A phenylalanine, set in a loop between a leucine and an arginine, is our landmark on the target, the large ribosomal subunit protein eL30B. Nearby run a beta strand and a helix bearing lysines. Whenever we speak of a structure or a change in binding here, we mean something computed, not measured.

Here is the target: MSAAPTTAPVAAVSKKGKKSGDTINSKLALTMKSGKYVLGYKSTLKTLRSGKAKLILIAANAPPLRKSELEYYAMLSRCSVHHYSGNNIDLGTACGKLFRVGVLAVIDAGDSDILAA

And here is our starting minibinder, 94 residues long: SDLSDEELLELFKRAMIALQGPIDPEYRNADWKLIPLDFEEPGAKYYLLEIEFPNRTPLIQSVERNGKYYFVDPDPSDPNDPDYNYDAATIIAQ

Co-folded model of the target and the binder:
């Protein structure tokens, strides 16, 4: 009997260039409901300095100096960095907020597999 | 400064309730704290706004006083920034 078409990943996630769209937004929404997080640039810096951040998300329109600083602190604390493809309006909406979010830190993913991605 | 820490907290609280409260009524029942952050930047002061809800994880976010009162990370010196008119005082005046 021939092998099943064994390698077709069902999700066909493929990684073929779908960026932060549907998948990251869904994972983020679940973290917002079931995990722990902080919003905003200075709260994210504080969380990175204390070593509690597991992942940070940076909106596409974040000022370059802030982005570089965040990347540096994330490297020192071995925190993952996700460069969100949307602007701070899009990231705020993805967090379930009616205000803009330029950067956020995930402390506990909750039920989400956001840290596995 | 023009506002005491208590007045500043009330400003951010009223603005957040005006903005987020229509879709989330628990903001009115929360306990609110404003905690100064130790960042030395000329012309800007930063705080944590901590919102403790009765039945869920608290919301913690940074806010900024830099000529205006911003919830999150706009550049207040850039009039082309889409957040230029989104400060707390402007939200309350609407």

The binder's first helix meets the target loop around that landmark, Phe99, while its third strand pairs with the target's backbone at Leu39. We compare each mutant with the reference, the best design so far.

We begin with binder Gln20 to Trp, Leu37 to Gln and Phe39 to Asp. Predicted affinity falls sharply. In the reference, helix residue Gln20 hydrogen-bonds to the backbone of target Gly96 and Leu98, while loop residues Leu37 and Phe39 lie against target Lys42. The mutant has no reliably modelled placement. Lost hydrogen bonds and lost nonpolar packing are both plausible causes, but we cannot separate them.

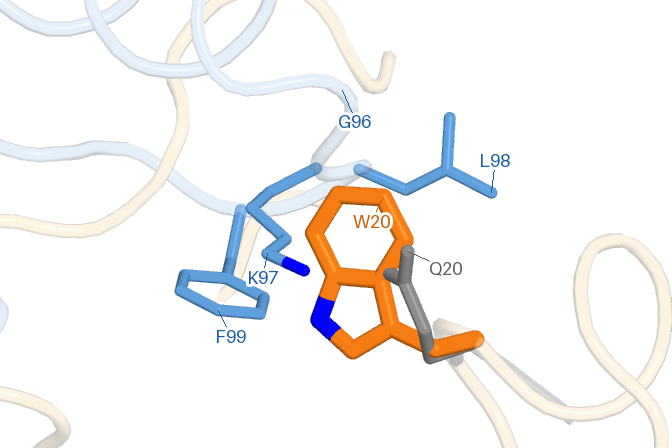
Gln20 to Trp, overlaid on the reference pose near target Gly96 through Phe99, with the old side chain gray, the new one orange and target residues blue. Only one of the repeated predictions is pictured each time, with dashes for its possible hydrogen bonds; the text counts only contacts that most of the models share.

Next we change Asp73 to Ala, in a binder loop, which is predicted to destabilize the complex severely. The aspartate accepts a hydrogen bond from the backbone of target Tyr41 and forms a salt bridge with target Arg66. A methyl group can do neither, and no convincing complex emerges, which suggests that the carboxylate is an anchor.

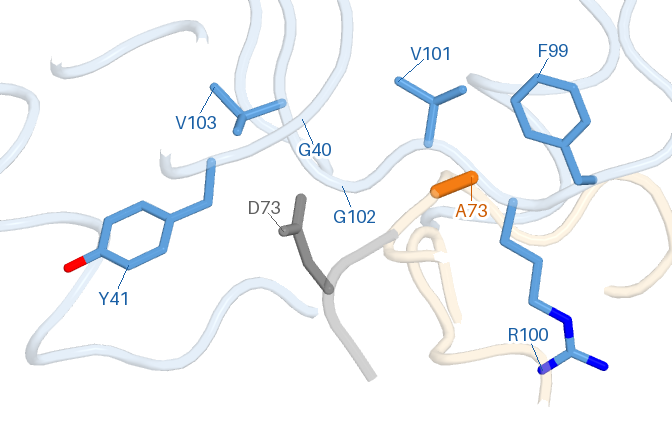
Asp73 to Ala, overlaid on the reference pose beside target Gly40, Tyr41 and Phe99 through Val103.

Now take Met16 to Gln, Gln20 to His and Tyr46 to Arg. Together they are predicted to impair binding greatly. Originally, Met16 in the binder's helix touches target Phe99, Gln20 bonds to the same loop, and Tyr46 in the second strand rests against target Lys42. The new placement is uncertain. A polar amide beside an aromatic ring, or arginine beside lysine, could be unfavorable, though neither is tested alone.

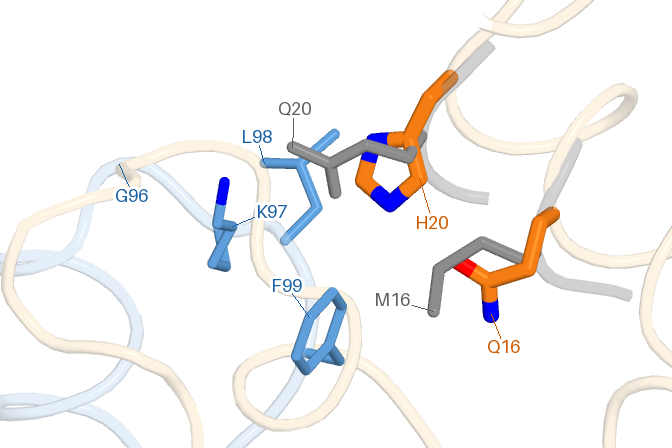
Gln20 to His and Met16 to Gln, overlaid on the reference pose near target Gly96 through Phe99.

What about Glu41 to Trp, in a binder loop? Predicted affinity decreases steeply. The glutamate pairs with the positive charge of target Lys42, and with tryptophan the binder finds no dependable position. The lost charge, the added bulk or both may be responsible.

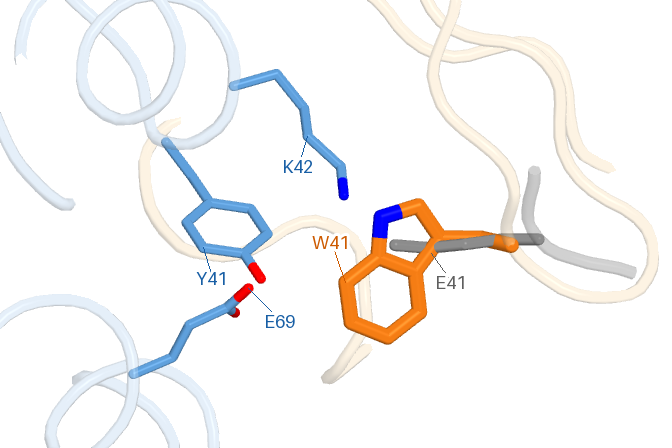
Glu41 to Trp, overlaid on the reference pose with target Tyr41, Lys42 and Glu69.

Combining Gln20 to Met, Leu37 to Tyr and Asp73 to Phe is predicted to diminish binding drastically. Neither methionine nor phenylalanine can replace the old side-chain hydrogen bonds to the target's backbone, and tyrosine adds bulk beside target Lys42 and Lys46. We have no trustworthy new contacts to inspect. Losing Asp73 might suffice, given the alanine mutant.

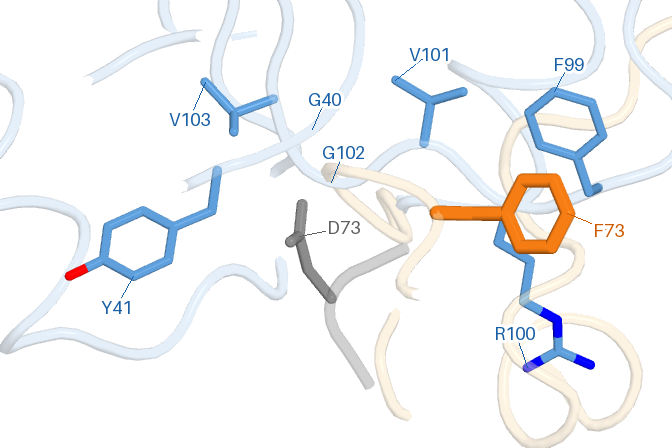
Asp73 to Phe, overlaid on the reference pose beside target Gly40, Tyr41 and Phe99 through Val103.

Still working from the starting design, we try Leu48 to Glu, Val72 to Gly and Tyr86 to Val. Predicted affinity rises substantially. In the binder's second strand, Leu48 merely lies against target Ser43 and Lys46, whereas glutamate hydrogen-bonds to the serine and forms a salt bridge with the lysine. In the binder's loops, Gly72 gives up most of valine's contact with target Arg100, and position 86 has no lasting contact before or after. The polar match is an attractive explanation, but it is not isolated. All three mutations enter the new reference.

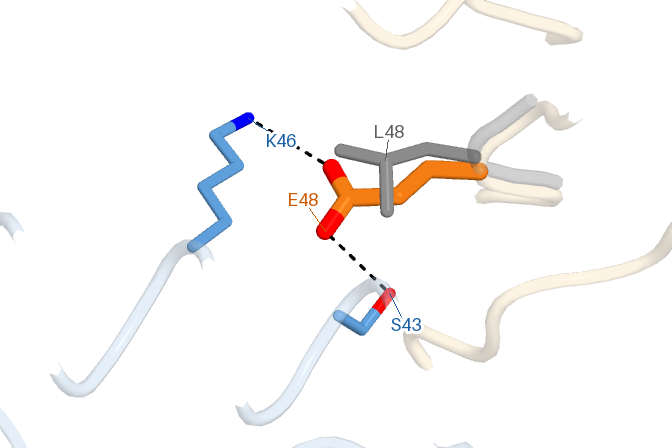
Leu48 to Glu, with target Ser43 and Lys46.

On this background, Phe39 to Asp alone is predicted to impair binding. The binder's ring lies against target Lys42, Leu45 and Arg49, while aspartate keeps none of those contacts, and the salt bridge from binder Glu41 to target Lys42 disappears too. This patch seems to favor packing on its hydrocarbon portions over a short, charged side chain. We keep Phe39.

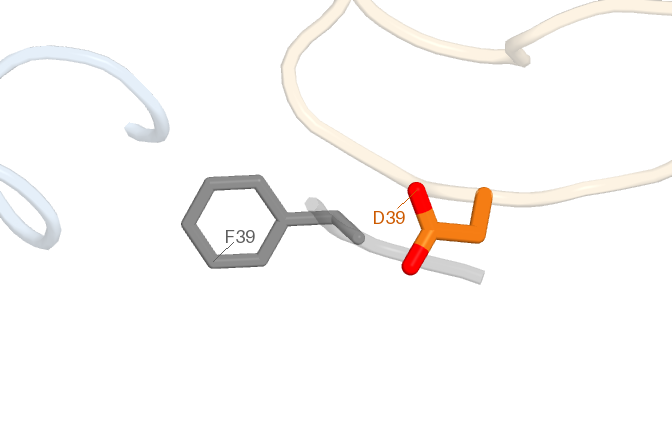
Phe39 to Asp, with the old binder overlaid on the new pose and no target residue near enough to draw.

Changing Gln61 to Ser, in the binder's third strand, leaves predicted affinity about level. Glutamine rests against target Leu39 and Phe99, which the shorter serine only grazes. That packing appears dispensable in this pose, and the reference stands.

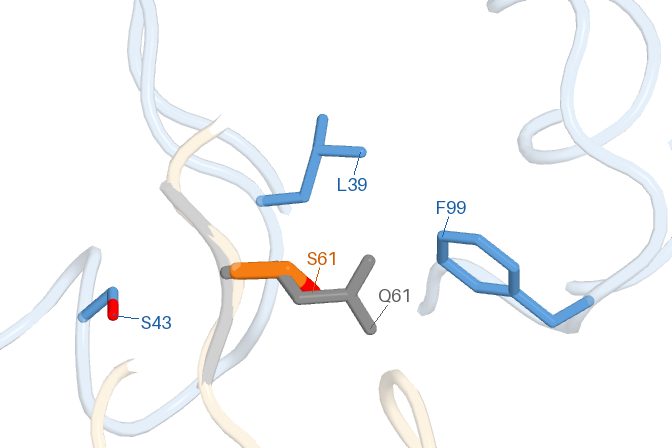
Gln61 to Ser, with target Leu39, Ser43 and Phe99.

In the same strand, Pro58 to Ala is predicted to boost binding. Proline has no persistent contact, but alanine settles against target Tyr37. The binder shifts, and its Arg56 now hydrogen-bonds to the backbone of target Met32 and touches Lys33 and Ser34, although some packing elsewhere is lost. Proline restricts the backbone and lacks an amide hydrogen, so removing it plausibly eases strand pairing. This mutant becomes the reference.

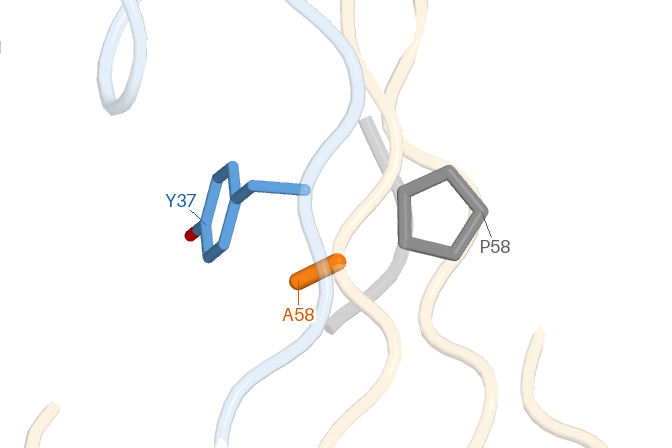
Pro58 to Ala, with target Tyr37.

With Asp5 to Glu, Ile51 to Val and Tyr84 to Lys, predicted affinity hardly moves. The first two, in the binder's first helix and second strand, stay out of the interface. Loop residue Tyr84 touches target Ile89, Leu98, Phe99 and Arg100 and hydrogen-bonds to Thr93. Lysine's long chain preserves much of the packing, though not that bond. We carry none of these forward.

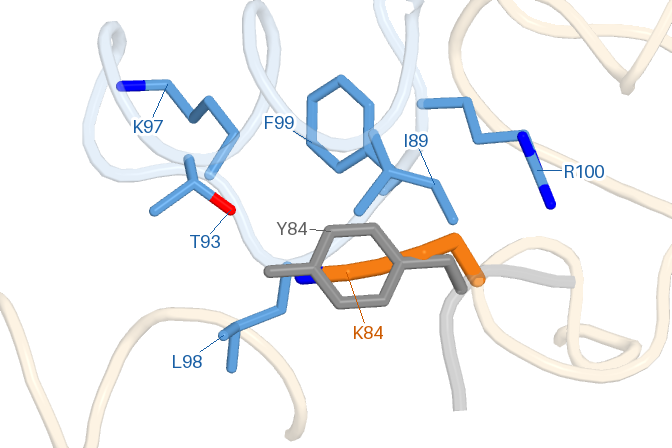
Tyr84 to Lys, with target Ile89, Thr93 and Lys97 through Arg100.

A related mutant, Ile51 to Val, Ser77 to Asn and Tyr84 to Lys, is predicted to bind much like the reference. Here none of the three holds a contact, even Lys84, while binder Phe39, Asp73 and Pro76 gain packing. Either those gains compensate, or the tyrosine contributes less than its contacts suggest.

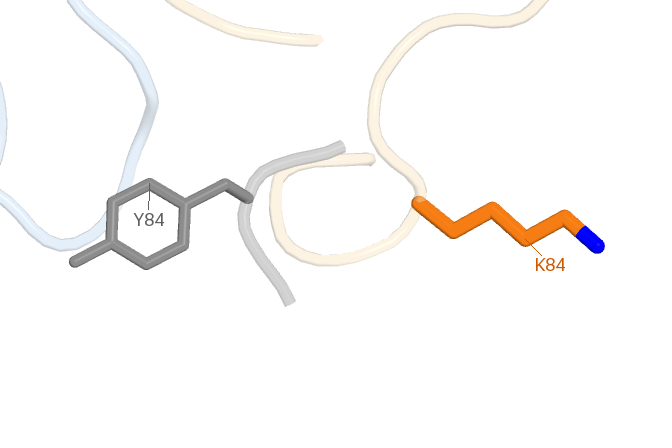
Tyr84 to Lys, with the old binder overlaid on the new pose and no target residue within drawing range.

Ser77 to Asp also makes little difference to predicted affinity. Neither residue in this binder loop steadily engages the target. Elsewhere, binder Tyr84 loses its hold on target Thr93, Leu98 and Phe99, while binder Asp73 gains a backbone hydrogen bond to target Asn88.

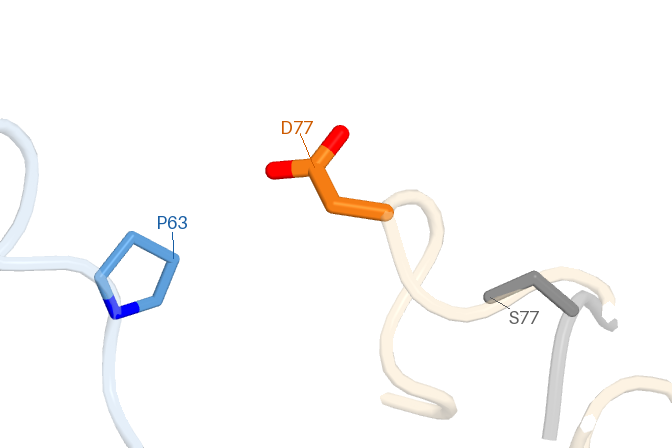
Ser77 to Asp near target Pro63, with the old binder overlaid on the new pose.

Back in the binder's third strand, Thr57 to Leu is predicted to be neutral. Both residues touch target Lys36 and pair with target Gly35 and Tyr37 through the backbone, which probably explains why the side chain can vary.

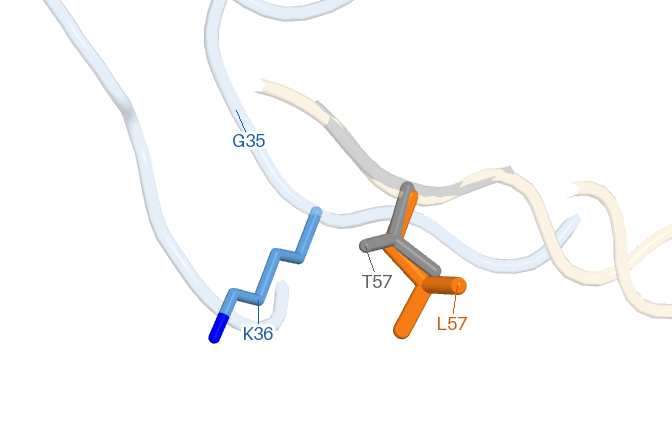
Thr57 to Leu, with target Gly35 and Lys36.

And Thr57 to Tyr? Predicted affinity is essentially unchanged. The same backbone bonds and packing on target Lys36 survive with an aromatic ring, supporting that reading. The reference keeps its threonine.

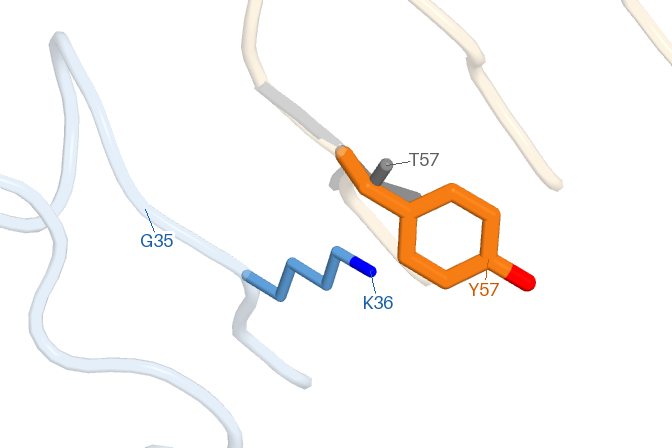
Thr57 to Tyr, with target Gly35 and Lys36.

We turn to Tyr84 to Ile, which has no clear effect on the predicted stability of the complex. Isoleucine gives up all the tyrosine's steady contacts, while binder Asp73 gains a backbone bond to target Asn88. A residue can look well embedded and still be replaceable.

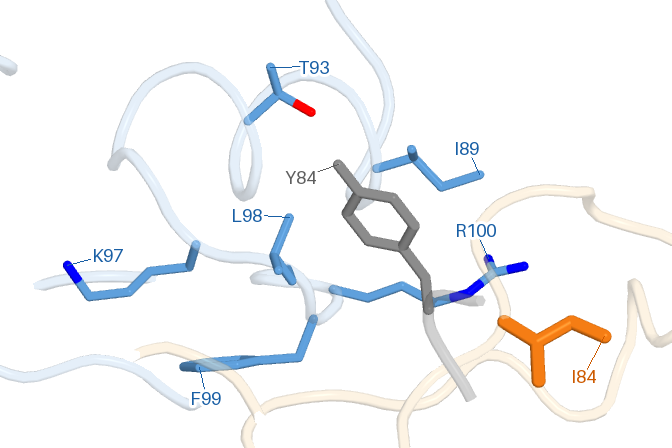
Tyr84 to Ile, with target Ile89, Thr93 and Lys97 through Arg100.

For Leu37 to Tyr, now on its own, predicted affinity holds steady. Leucine in this binder loop touches target Lys42, and tyrosine reaches Lys46 as well. The ring fits without evident benefit, so leucine stays.

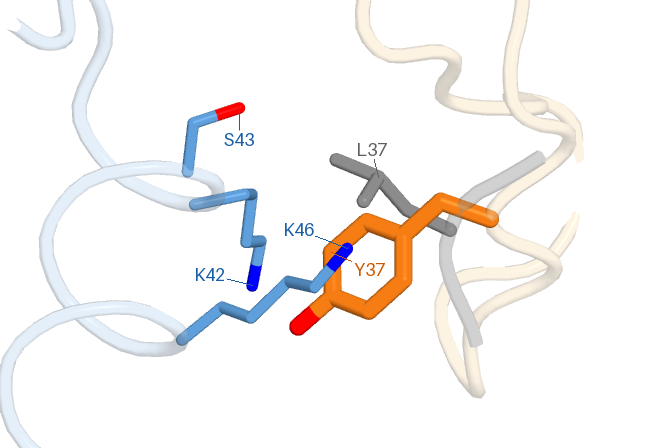
Leu37 to Tyr, with target Lys42, Ser43 and Lys46.

Nearby, Phe39 to Val is predicted neither to improve nor to impair binding. Valine loses the ring's contact with target Arg49 but still meets Lys42. Since aspartate loses that contact on the earlier reference, a modest nonpolar surface may be enough here.

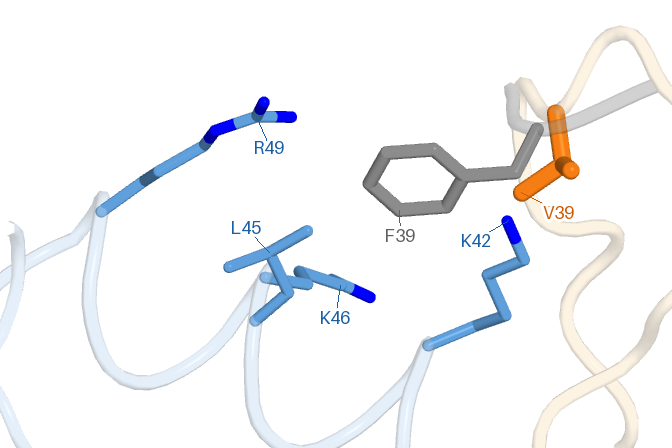
Phe39 to Val, with target Lys42, Leu45, Lys46 and Arg49.

Asp81 to Tyr, in a binder loop, leaves predicted affinity roughly where it is. A salt bridge to target Arg100 gives way to packing against target Ile89, possibly an even trade.

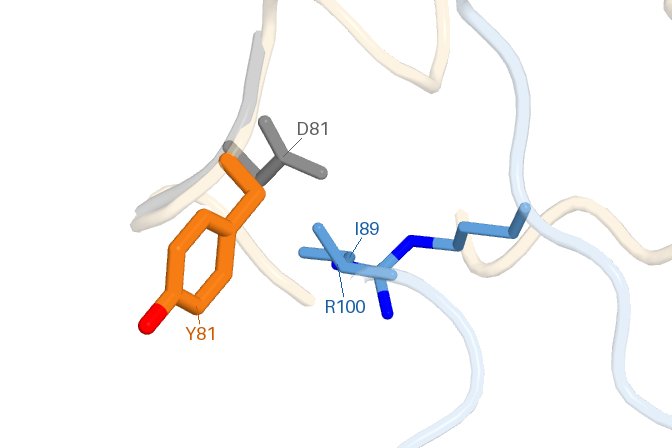
Asp81 to Tyr, with target Ile89 and Arg100.

Consider Phe39 to Tyr. Predicted binding stays about the same. The ring still lies on target Lys42, now touches Leu45 and hydrogen-bonds to Arg49, and binder Asp75 gains a salt bridge to target Arg100. The contacts do not explain the lack of gain, and the reference is unchanged.

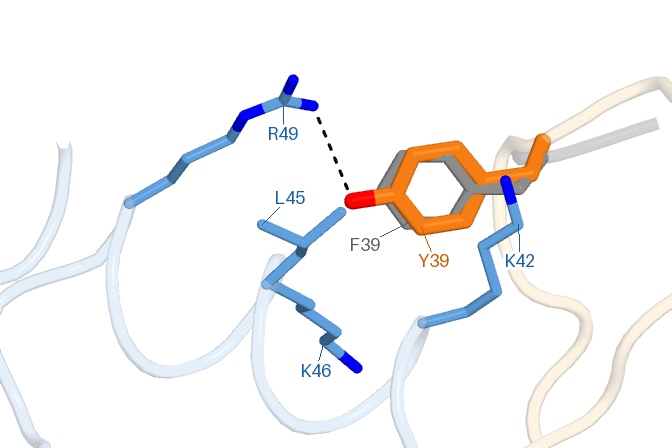
Phe39 to Tyr, with target Lys42, Leu45, Lys46 and Arg49.

Our best design therefore carries Leu48 to Glu, Pro58 to Ala, Val72 to Gly and Tyr86 to Val, and its predicted affinity is far higher than at the start.

Its sequence is: SDLSDEELLELFKRAMIALQGPIDPEYRNADWKLIPLDFEEPGAKYYELEIEFPNRTALIQSVERNGKYYFGDPDPSDPNDPDYNVDAATIIAQ

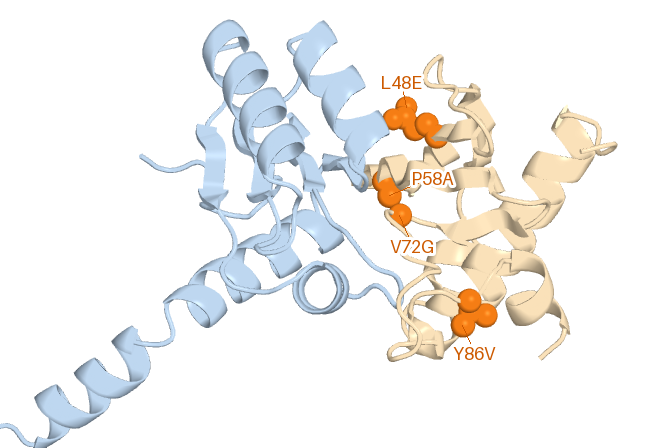
The whole final complex, target pale blue and binder pale orange, with side chains that differ from the start as orange spheres.

So what does this target want? The predictions favor a binder strand, free of proline at 58, whose backbone at 57, 59 and 61 pairs with target Gly35, Tyr37 and Leu39. They favor acidic side chains with specific partners: binder Asp73 at the backbone of target Tyr41, and probably Glu48 at target Ser43 and Lys46. Binder position 39 suits an aromatic or nonpolar residue against target Lys42. Binder Met16, Ile60 and Phe71 cover our landmark Phe99, and Gln20 bonds to its loop, although none is tested alone.

Binder positions 37, 57, 77, 81 and 84 tolerate substitution. What the predictions warn against is removing the carboxylate at 73, swapping Glu41 for a bulky ring, and placing aspartate at 39 simply because the target is positively charged nearby.